Interviewer: The target is the RNA-binding protein KhpA from unclassified Elusimicrobiota: MKDVLMYIIGSLVENPQAVKVGVAEDGDVVRFKLEVASSDRGKVIGKEGRVVKSIRTVLQTAAARQNKKVYLDID

The starting antibody Fv has heavy (HC) and light (LC) chains, each numbered sequentially: VH: QVQLVQSGAEVKKTGSSVKVSCKASGYSFANYEFHWVRQAPGQALEWMGHFDLLYDEIKYNDKFKGRVTLTVDRSMSTAYMELSSLRSEDTAMYYCKTTDDKRAYWGQGTMVTVSS VL: DIVMTQSPDSLAVSLGERATINCKSSQSLIWKNFGGNDLTWYQQKPGQPPKLLIYWGSSRASGVPDRFSGSGSGTDFTLTISSLQAEDVAVYYCQNSYFGSFTFGQGTKVEIK

In silico complex, binder last:
Amino acid sequence: MKDVLMYIIGSLVENPQAVKVGVAEDGDVVRFKLEVASSDRGKVIGKEGRVVKSIRTVLQTAAARQNKKVYLDID
Amino acid sequence: QVQLVQSGAEVKKTGSSVKVSCKASGYSFANYEFHWVRQAPGQALEWMGHFDLLYDEIKYNDKFKGRVTLTVDRSMSTAYMELSSLRSEDTAMYYCKTTDDKRAYWGQGTMVTVSS
Amino acid sequence: DIVMTQSPDSLAVSLGERATINCKSSQSLIWKNFGGNDLTWYQQKPGQPPKLLIYWGSSRASGVPDRFSGSGSGTDFTLTISSLQAEDVAVYYCQNSYFGSFTFGQGTKVEIK
């Protein structure tokens, strides 16, 4: 799941070297914390959060096959 | 500059409800989490719940789950907290705030006094 | 729920001396591969809302003087005021924001001795 997130973010941002992804797992819950360059934040969130909601949906679909729930926070 | 401006002080009777508003200005409202925190006189801060506007998701502190309702009005950039079945123990300063990172902003607080 | 325990409950420190406040969480607040902890320190002066001091365990918020520093990791955290000033008299709170938990410590009152 982290690799999928990194691949998607890498295609959206202009400064991939500033991307950080933290992972925390507790039982059936996986939480990602994402940091991007301030200039790239809008690209990752999108209008009314449409981009980041789509990213979360992709991750949740992948996680559901393993009976896990995914949260994605953008810092 | 982000500002959070809360509604004025309230005096309520036990058994009634109160609804506190928190109007945000200065940023896109939809990119924020809005948390509600209360503080009884001389007591510690107590988290009540949050509304995540990005994901349209709500989480409550289980202590308040049956009595707290969080709502938003996106057109007015305003978050609301309603606390029902008021008790004297609910007398407190009620704050709205954003996230707990470098963009943490707090409202000025709304004093709610509950008497019989 | 993550229980946050501060010590001491109150602290009297001479002007210009070091003040040390401890915060312990019932669970680790660290994020793997990120190096941060979901721990925040707030300052609250009488009659005011809380003010952000430290986020991510050790990152100083904008406009916060260098005498404030956060340290620790996992379950044990420390707020240090290296040289206490008169304007630092306040109640200090730690808060976790880990995995949808948002609990506060009970607060530490700092006074001038």

All structures and binding effects discussed here are predicted, not measured.

How do aspartate in place of LC Trp31 and tryptophan in place of LC Phe99 affect binding?

Designer: Predicted binding strength decreases, so the starting design remains our reference. The original rings cover target strand residues, including Ala24 and Arg31. The variant has no reliable pose, but losing that packing may be the cost.

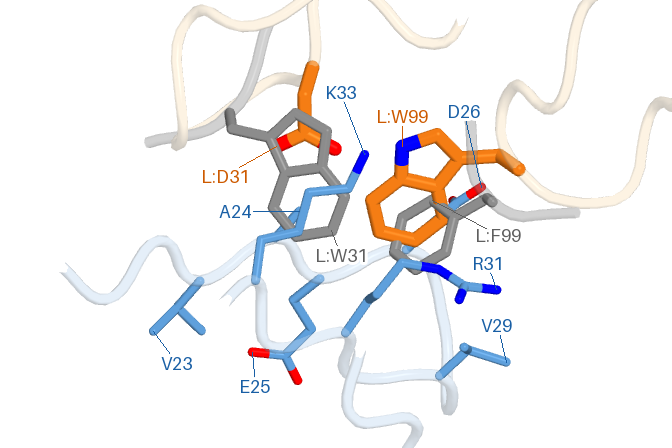
LC Asp31 and Trp99 near target Ala24 and Arg31, with old side chains gray, new ones orange and target residues blue. Throughout, dashed lines are the polar contacts of just the one model drawn; the discussion ignores those that don't recur across predictions.

Interviewer: Leucine in place of both LC Phe34 and LC Phe99: stronger, weaker or unchanged?

Designer: Stronger, as modelled, and this becomes the reference. LC Leu34 still lies against target Lys20 through Gly22 but leaves Glu35, while LC Leu99 retains target Asp26 and Arg31. The pose shifts, separating HC Glu33 from target Asp73, which may relieve repulsion.

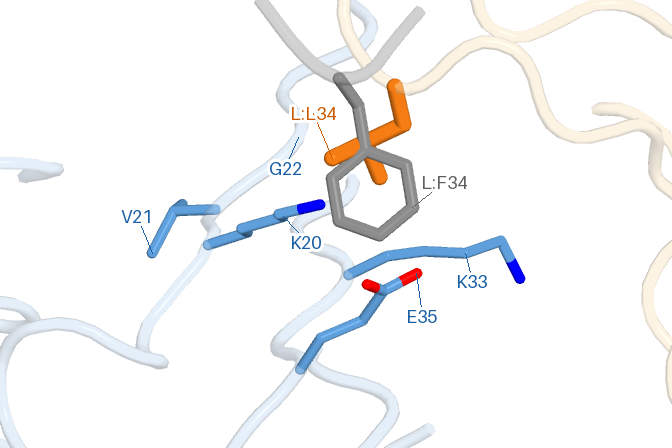
Leucine in place of LC Phe34, near target Lys20, Val21 and Gly22.

Interviewer: Are phenylalanine in place of HC Tyr55 and isoleucine in place of LC Ser97 likely to hurt?

Designer: Yes, the predicted loss is large. Neither original residue steadily touches the target here, and the variant's placement is uncertain, so contacts offer no explanation.

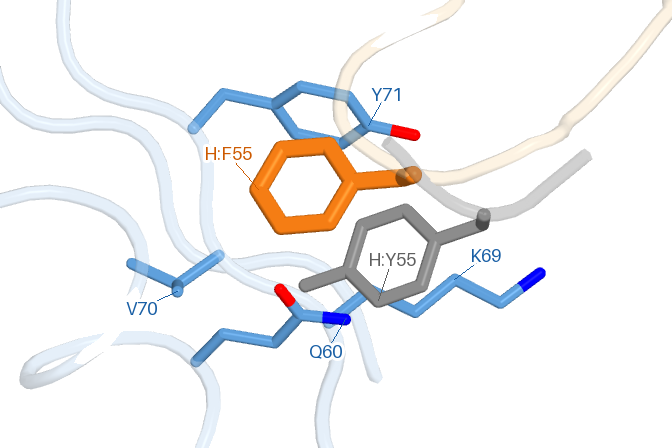
HC Phe55 overlaid on the reference pose, near target Gln60 and Tyr71.

Interviewer: What do aspartate in place of HC Tyr32 and leucine in place of HC Tyr55 do?

Designer: Computed binding strength falls sharply. Neither tyrosine has a stable target contact. Their rings might support the binding loops, but there is no dependable pose to check.

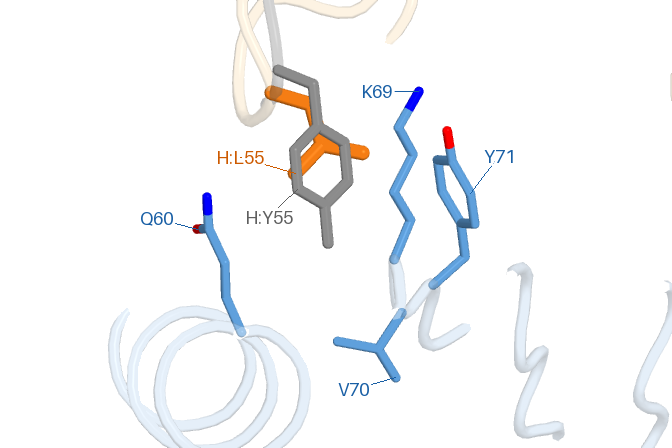
HC Leu55 overlaid on the reference pose, near target Val70 and Tyr71.

Interviewer: How would you classify tryptophan in place of HC Asn31 with phenylalanine in place of HC Tyr55?

Designer: A much weaker binder, by prediction. Neither original side chain holds the target steadily, and the new pose is unresolved, leaving the cause open.

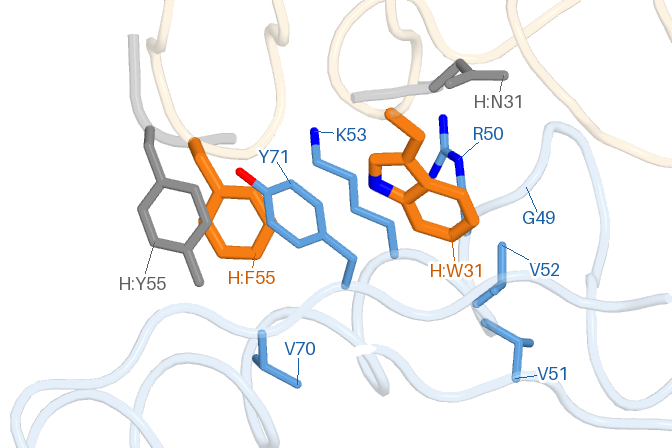
HC Trp31 and Phe55 overlaid on the reference pose, with target Val52, Lys53 and Tyr71.

Interviewer: Would asparagine in place of LC Leu34 and tyrosine in place of LC Phe102 harm the interaction?

Designer: Yes, they are expected to. A polar amide may replace leucine's packing on target Lys20 through Gly22 poorly, though the new pose is uncertain. LC Phe102 has no lasting contact to lose.

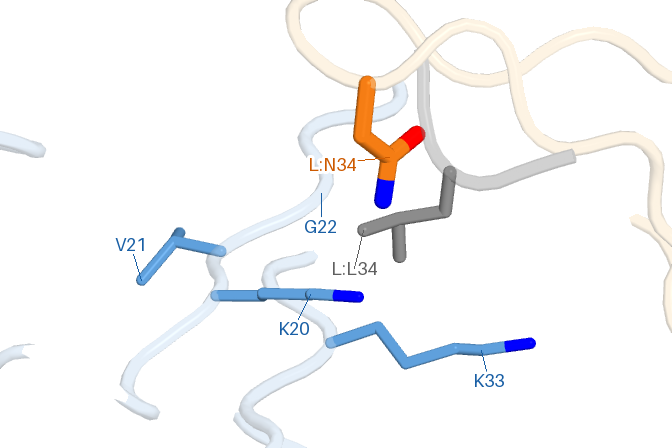
Asparagine in place of LC Leu34, near target Lys20 and Val21.

Interviewer: What is the impact of combining tryptophan in place of HC Asn31, phenylalanine in place of HC Tyr55 and isoleucine in place of LC Ser97?

Designer: Predicted binding drops steeply. As with the earlier pairs, there are neither steady old contacts nor a trustworthy new pose to interpret.

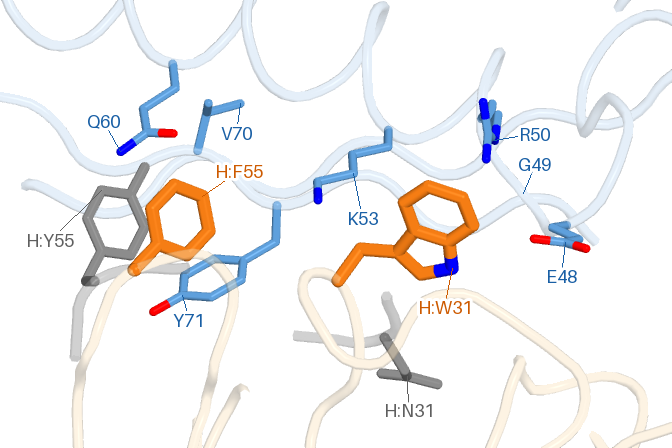
HC Trp31 and Phe55 overlaid on the reference pose, with target Gly49, Gln60 and Tyr71.

Interviewer: Where do histidine in place of LC Asn33 and leucine in place of LC Asp38 fall?

Designer: Much weaker, as computed, with no settled pose. The asparagine only grazes the target, but the aspartate forms a salt bridge with target Lys33. Leucine cannot supply that charge, a plausible cause.

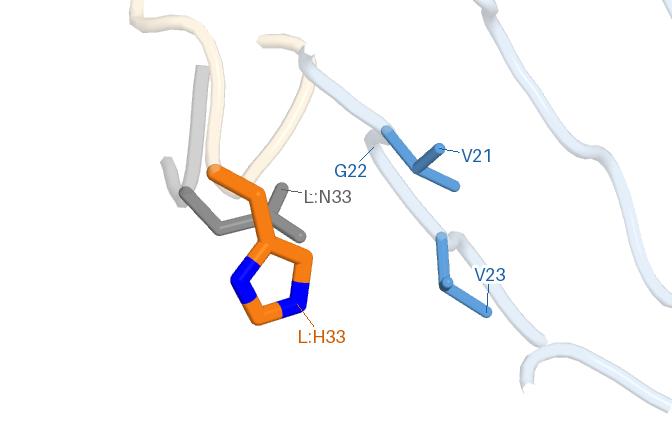
LC His33 overlaid on the reference pose, near target Val21 through Val23.

Interviewer: Do tryptophan in place of HC Tyr55 and tyrosine in place of HC Glu57 hurt?

Designer: Yes, badly, according to the prediction. The original tyrosine lacks steady contacts and the glutamate just brushes target Lys69. Added bulk might be responsible, but the variant cannot be placed reliably.

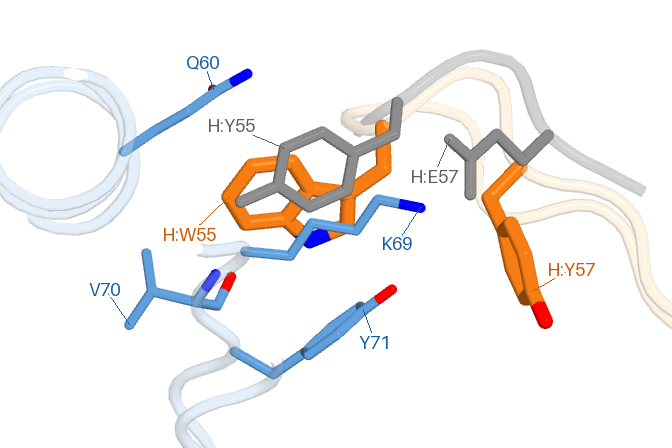
HC Trp55 and Tyr57 overlaid on the reference pose, near target Lys69 and Tyr71.

Interviewer: What follows from arginine in place of HC Tyr27 and phenylalanine in place of HC Tyr32?

Designer: Modelled binding strength decreases. Neither tyrosine consistently reaches the target and the new pose is unclear, so the loss goes unexplained. The double-leucine design remains the reference.

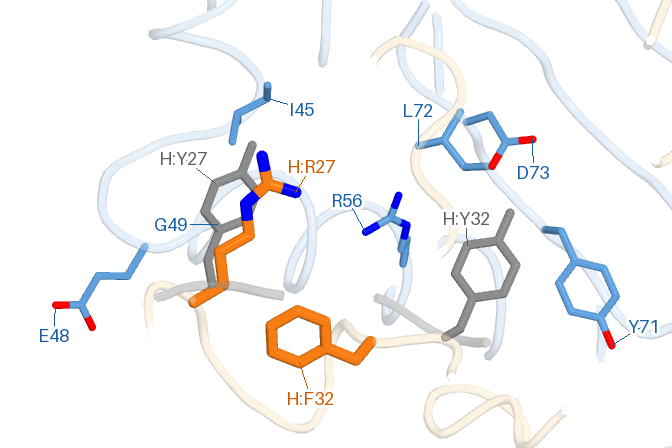
HC Arg27 and Phe32 overlaid on the reference pose, with target Ile45, Arg56 and Asp73.

Interviewer: Take tryptophan in place of HC Asn31, glutamine in place of HC Glu33 and leucine in place of LC Trp31. Stronger, weaker or unchanged?

Designer: Stronger by prediction, making this step the reference. HC Trp31 gains packing against target helix residues Arg41 and Ile45, and neutral HC Gln33 skims target Arg31 and Asp73. LC Leu31 keeps only target Gly22 from the tryptophan's broad footprint. As the pose shifts, HC Glu57 hydrogen-bonds to target Tyr71 and HC Asp100 pairs with target Arg41. No single mutation can take the credit.

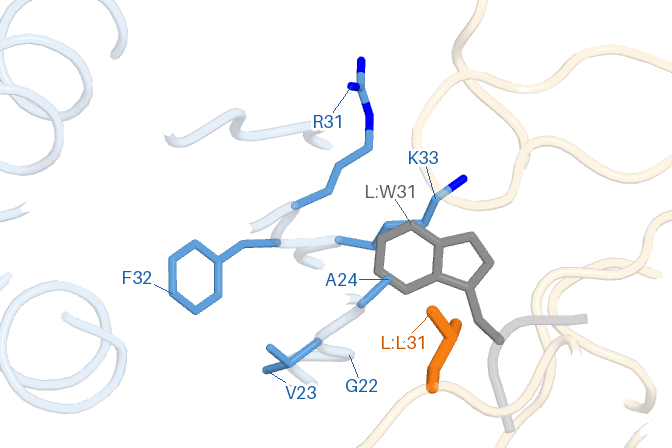
Leucine in place of LC Trp31, with target Gly22, Ala24 and Arg31.

Interviewer: Are lysine in place of HC Gln33 and phenylalanine in place of LC Gly100 likely to hurt?

Designer: No, they are predicted to help, and both enter the reference. Glancing contacts give way to a salt bridge from the lysine to target Asp73, despite target Arg31 nearby, and ring packing on target Tyr71. HC Tyr55 also gains target Gln60. Together these apparently outweigh HC Asp100 losing its bridge to target Arg41.

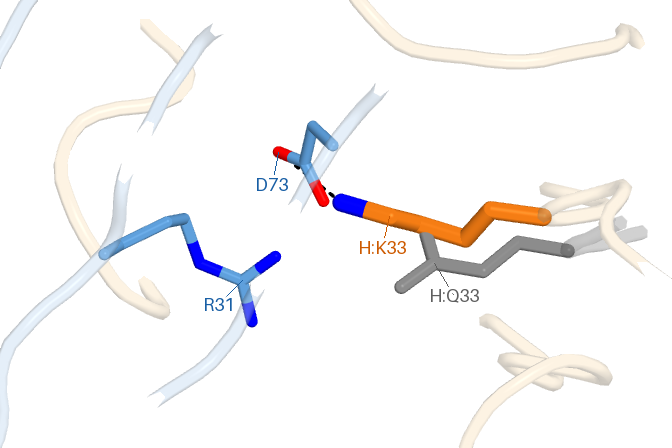
Lysine in place of HC Gln33, near target Arg31 and Asp73.

Interviewer: How does binding respond to threonine in place of HC Ile58 and isoleucine in place of LC Ser97?

Designer: Its computed strength decreases greatly. LC Ser97 now hydrogen-bonds to target Lys33, which nonpolar isoleucine hardly reaches, and LC Tyr98 loses its bond to the target Glu25 backbone. HC position 58 makes no steady contact either way, so the serine's loss is the likelier cause.

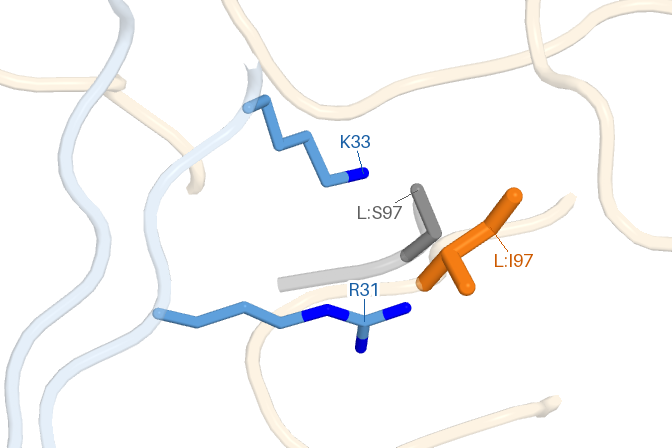
Isoleucine in place of LC Ser97, near target Arg31 and Lys33.

Interviewer: How would you sort isoleucine in place of HC Leu54, asparagine in place of LC Leu34 and isoleucine in place of LC Tyr98?

Designer: Essentially no predicted change, so the reference stands. HC Ile54 loses leucine's helix packing, LC Asn34 keeps only target Val21, and LC Ile98 drops the bond to target Glu25. New contacts from HC Trp31 to target Arg41 and Gly42 may compensate.

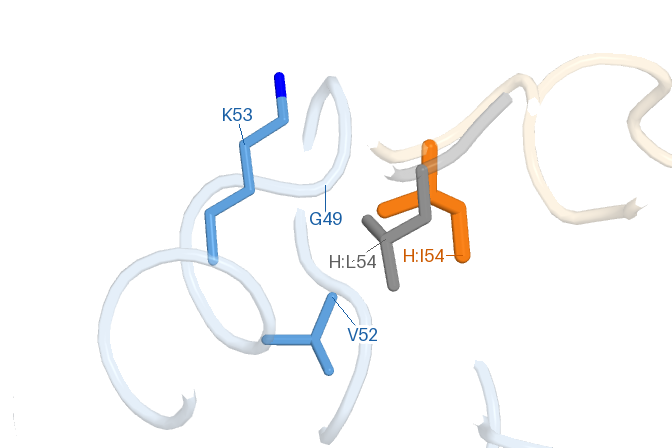
Isoleucine in place of HC Leu54, with the reference overlaid on the new pose, near target Val52 and Lys53.

Interviewer: Would threonine in place of HC Tyr55 and aspartate in place of LC Ser97 damage the interaction?

Designer: Yes, severely, as modelled. In this reference, HC Tyr55 rests against target Arg56, Gln60 and Tyr71 and hydrogen-bonds to the Leu72 backbone. The shorter threonine merely grazes target Arg56, and neighboring hydrogen bonds disappear. LC Asp97 gains salt bridges to target Arg31 and Lys33, apparently not enough.

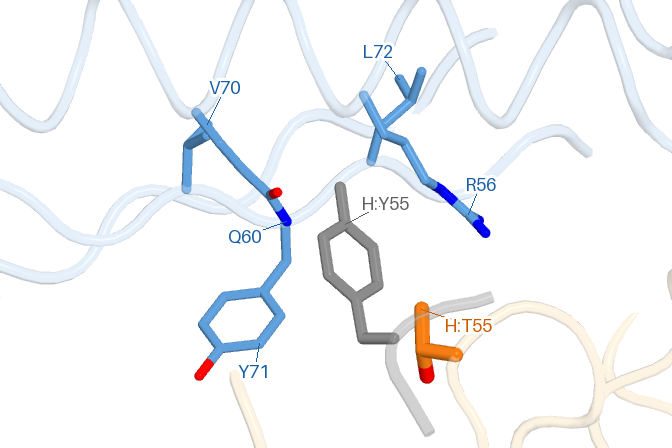
Threonine in place of HC Tyr55, with target Arg56, Gln60, Tyr71 and Leu72.

Interviewer: What effect do leucine in place of HC Glu57 and tryptophan in place of LC Phe100 have?

Designer: Predicted binding is about the same, so neither is kept. Both still contact target Tyr71. Leucine gives up the glutamate's hydrogen bond, perhaps offset by the larger ring reaching target Val29.

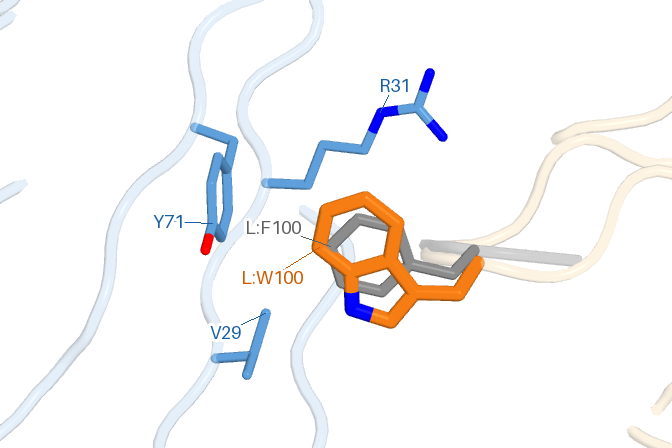
Tryptophan in place of LC Phe100, near target Val29 and Tyr71.

Interviewer: Which design is best overall?

Designer: The one carrying HC Trp31 and Lys33 with LC Leu31, Leu34, Leu99 and Phe100. Its predicted binding is far better than the starting design's, with moderate confidence in the interface: VH: QVQLVQSGAEVKKTGSSVKVSCKASGYSFAWYKFHWVRQAPGQALEWMGHFDLLYDEIKYNDKFKGRVTLTVDRSMSTAYMELSSLRSEDTAMYYCKTTDDKRAYWGQGTMVTVSS VL: DIVMTQSPDSLAVSLGERATINCKSSQSLILKNLGGNDLTWYQQKPGQPPKLLIYWGSSRASGVPDRFSGSGSGTDFTLTISSLQAEDVAVYYCQNSYLFSFTFGQGTKVEIK

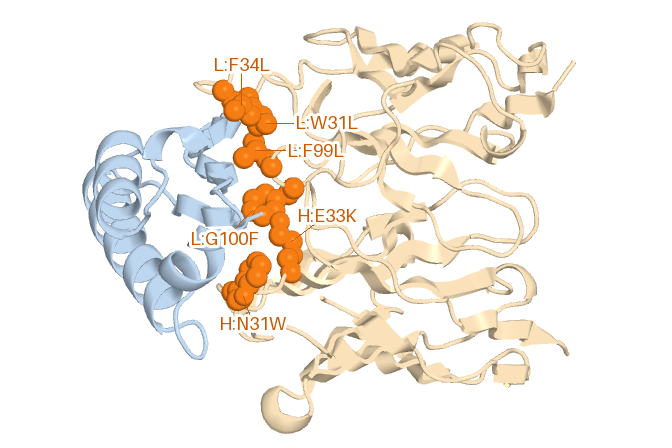
The final complex, with the target pale blue, the binder pale orange and mutated side chains as orange spheres.

Interviewer: What does this target want from a binder?

Designer: The predictions favor hydrophobic cover of the target strand from Lys20 to Asp26, where leucines at LC 31, 34 and 99 suffice. They favor aromatics at HC 31, against target Arg41 and Ile45, and at LC 100, against target Tyr71. Charged target residues prefer complementary partners: lysine at HC 33 for target Asp73, and LC Asp38 and Ser97 for target Lys33.

They disfavor nonpolar replacements for those two LC residues, and every step replacing HC Tyr55 fares far worse, even with another aromatic. HC 54 and 57 appear more tolerant. Because the mutations always come in groups, each preference remains an inference.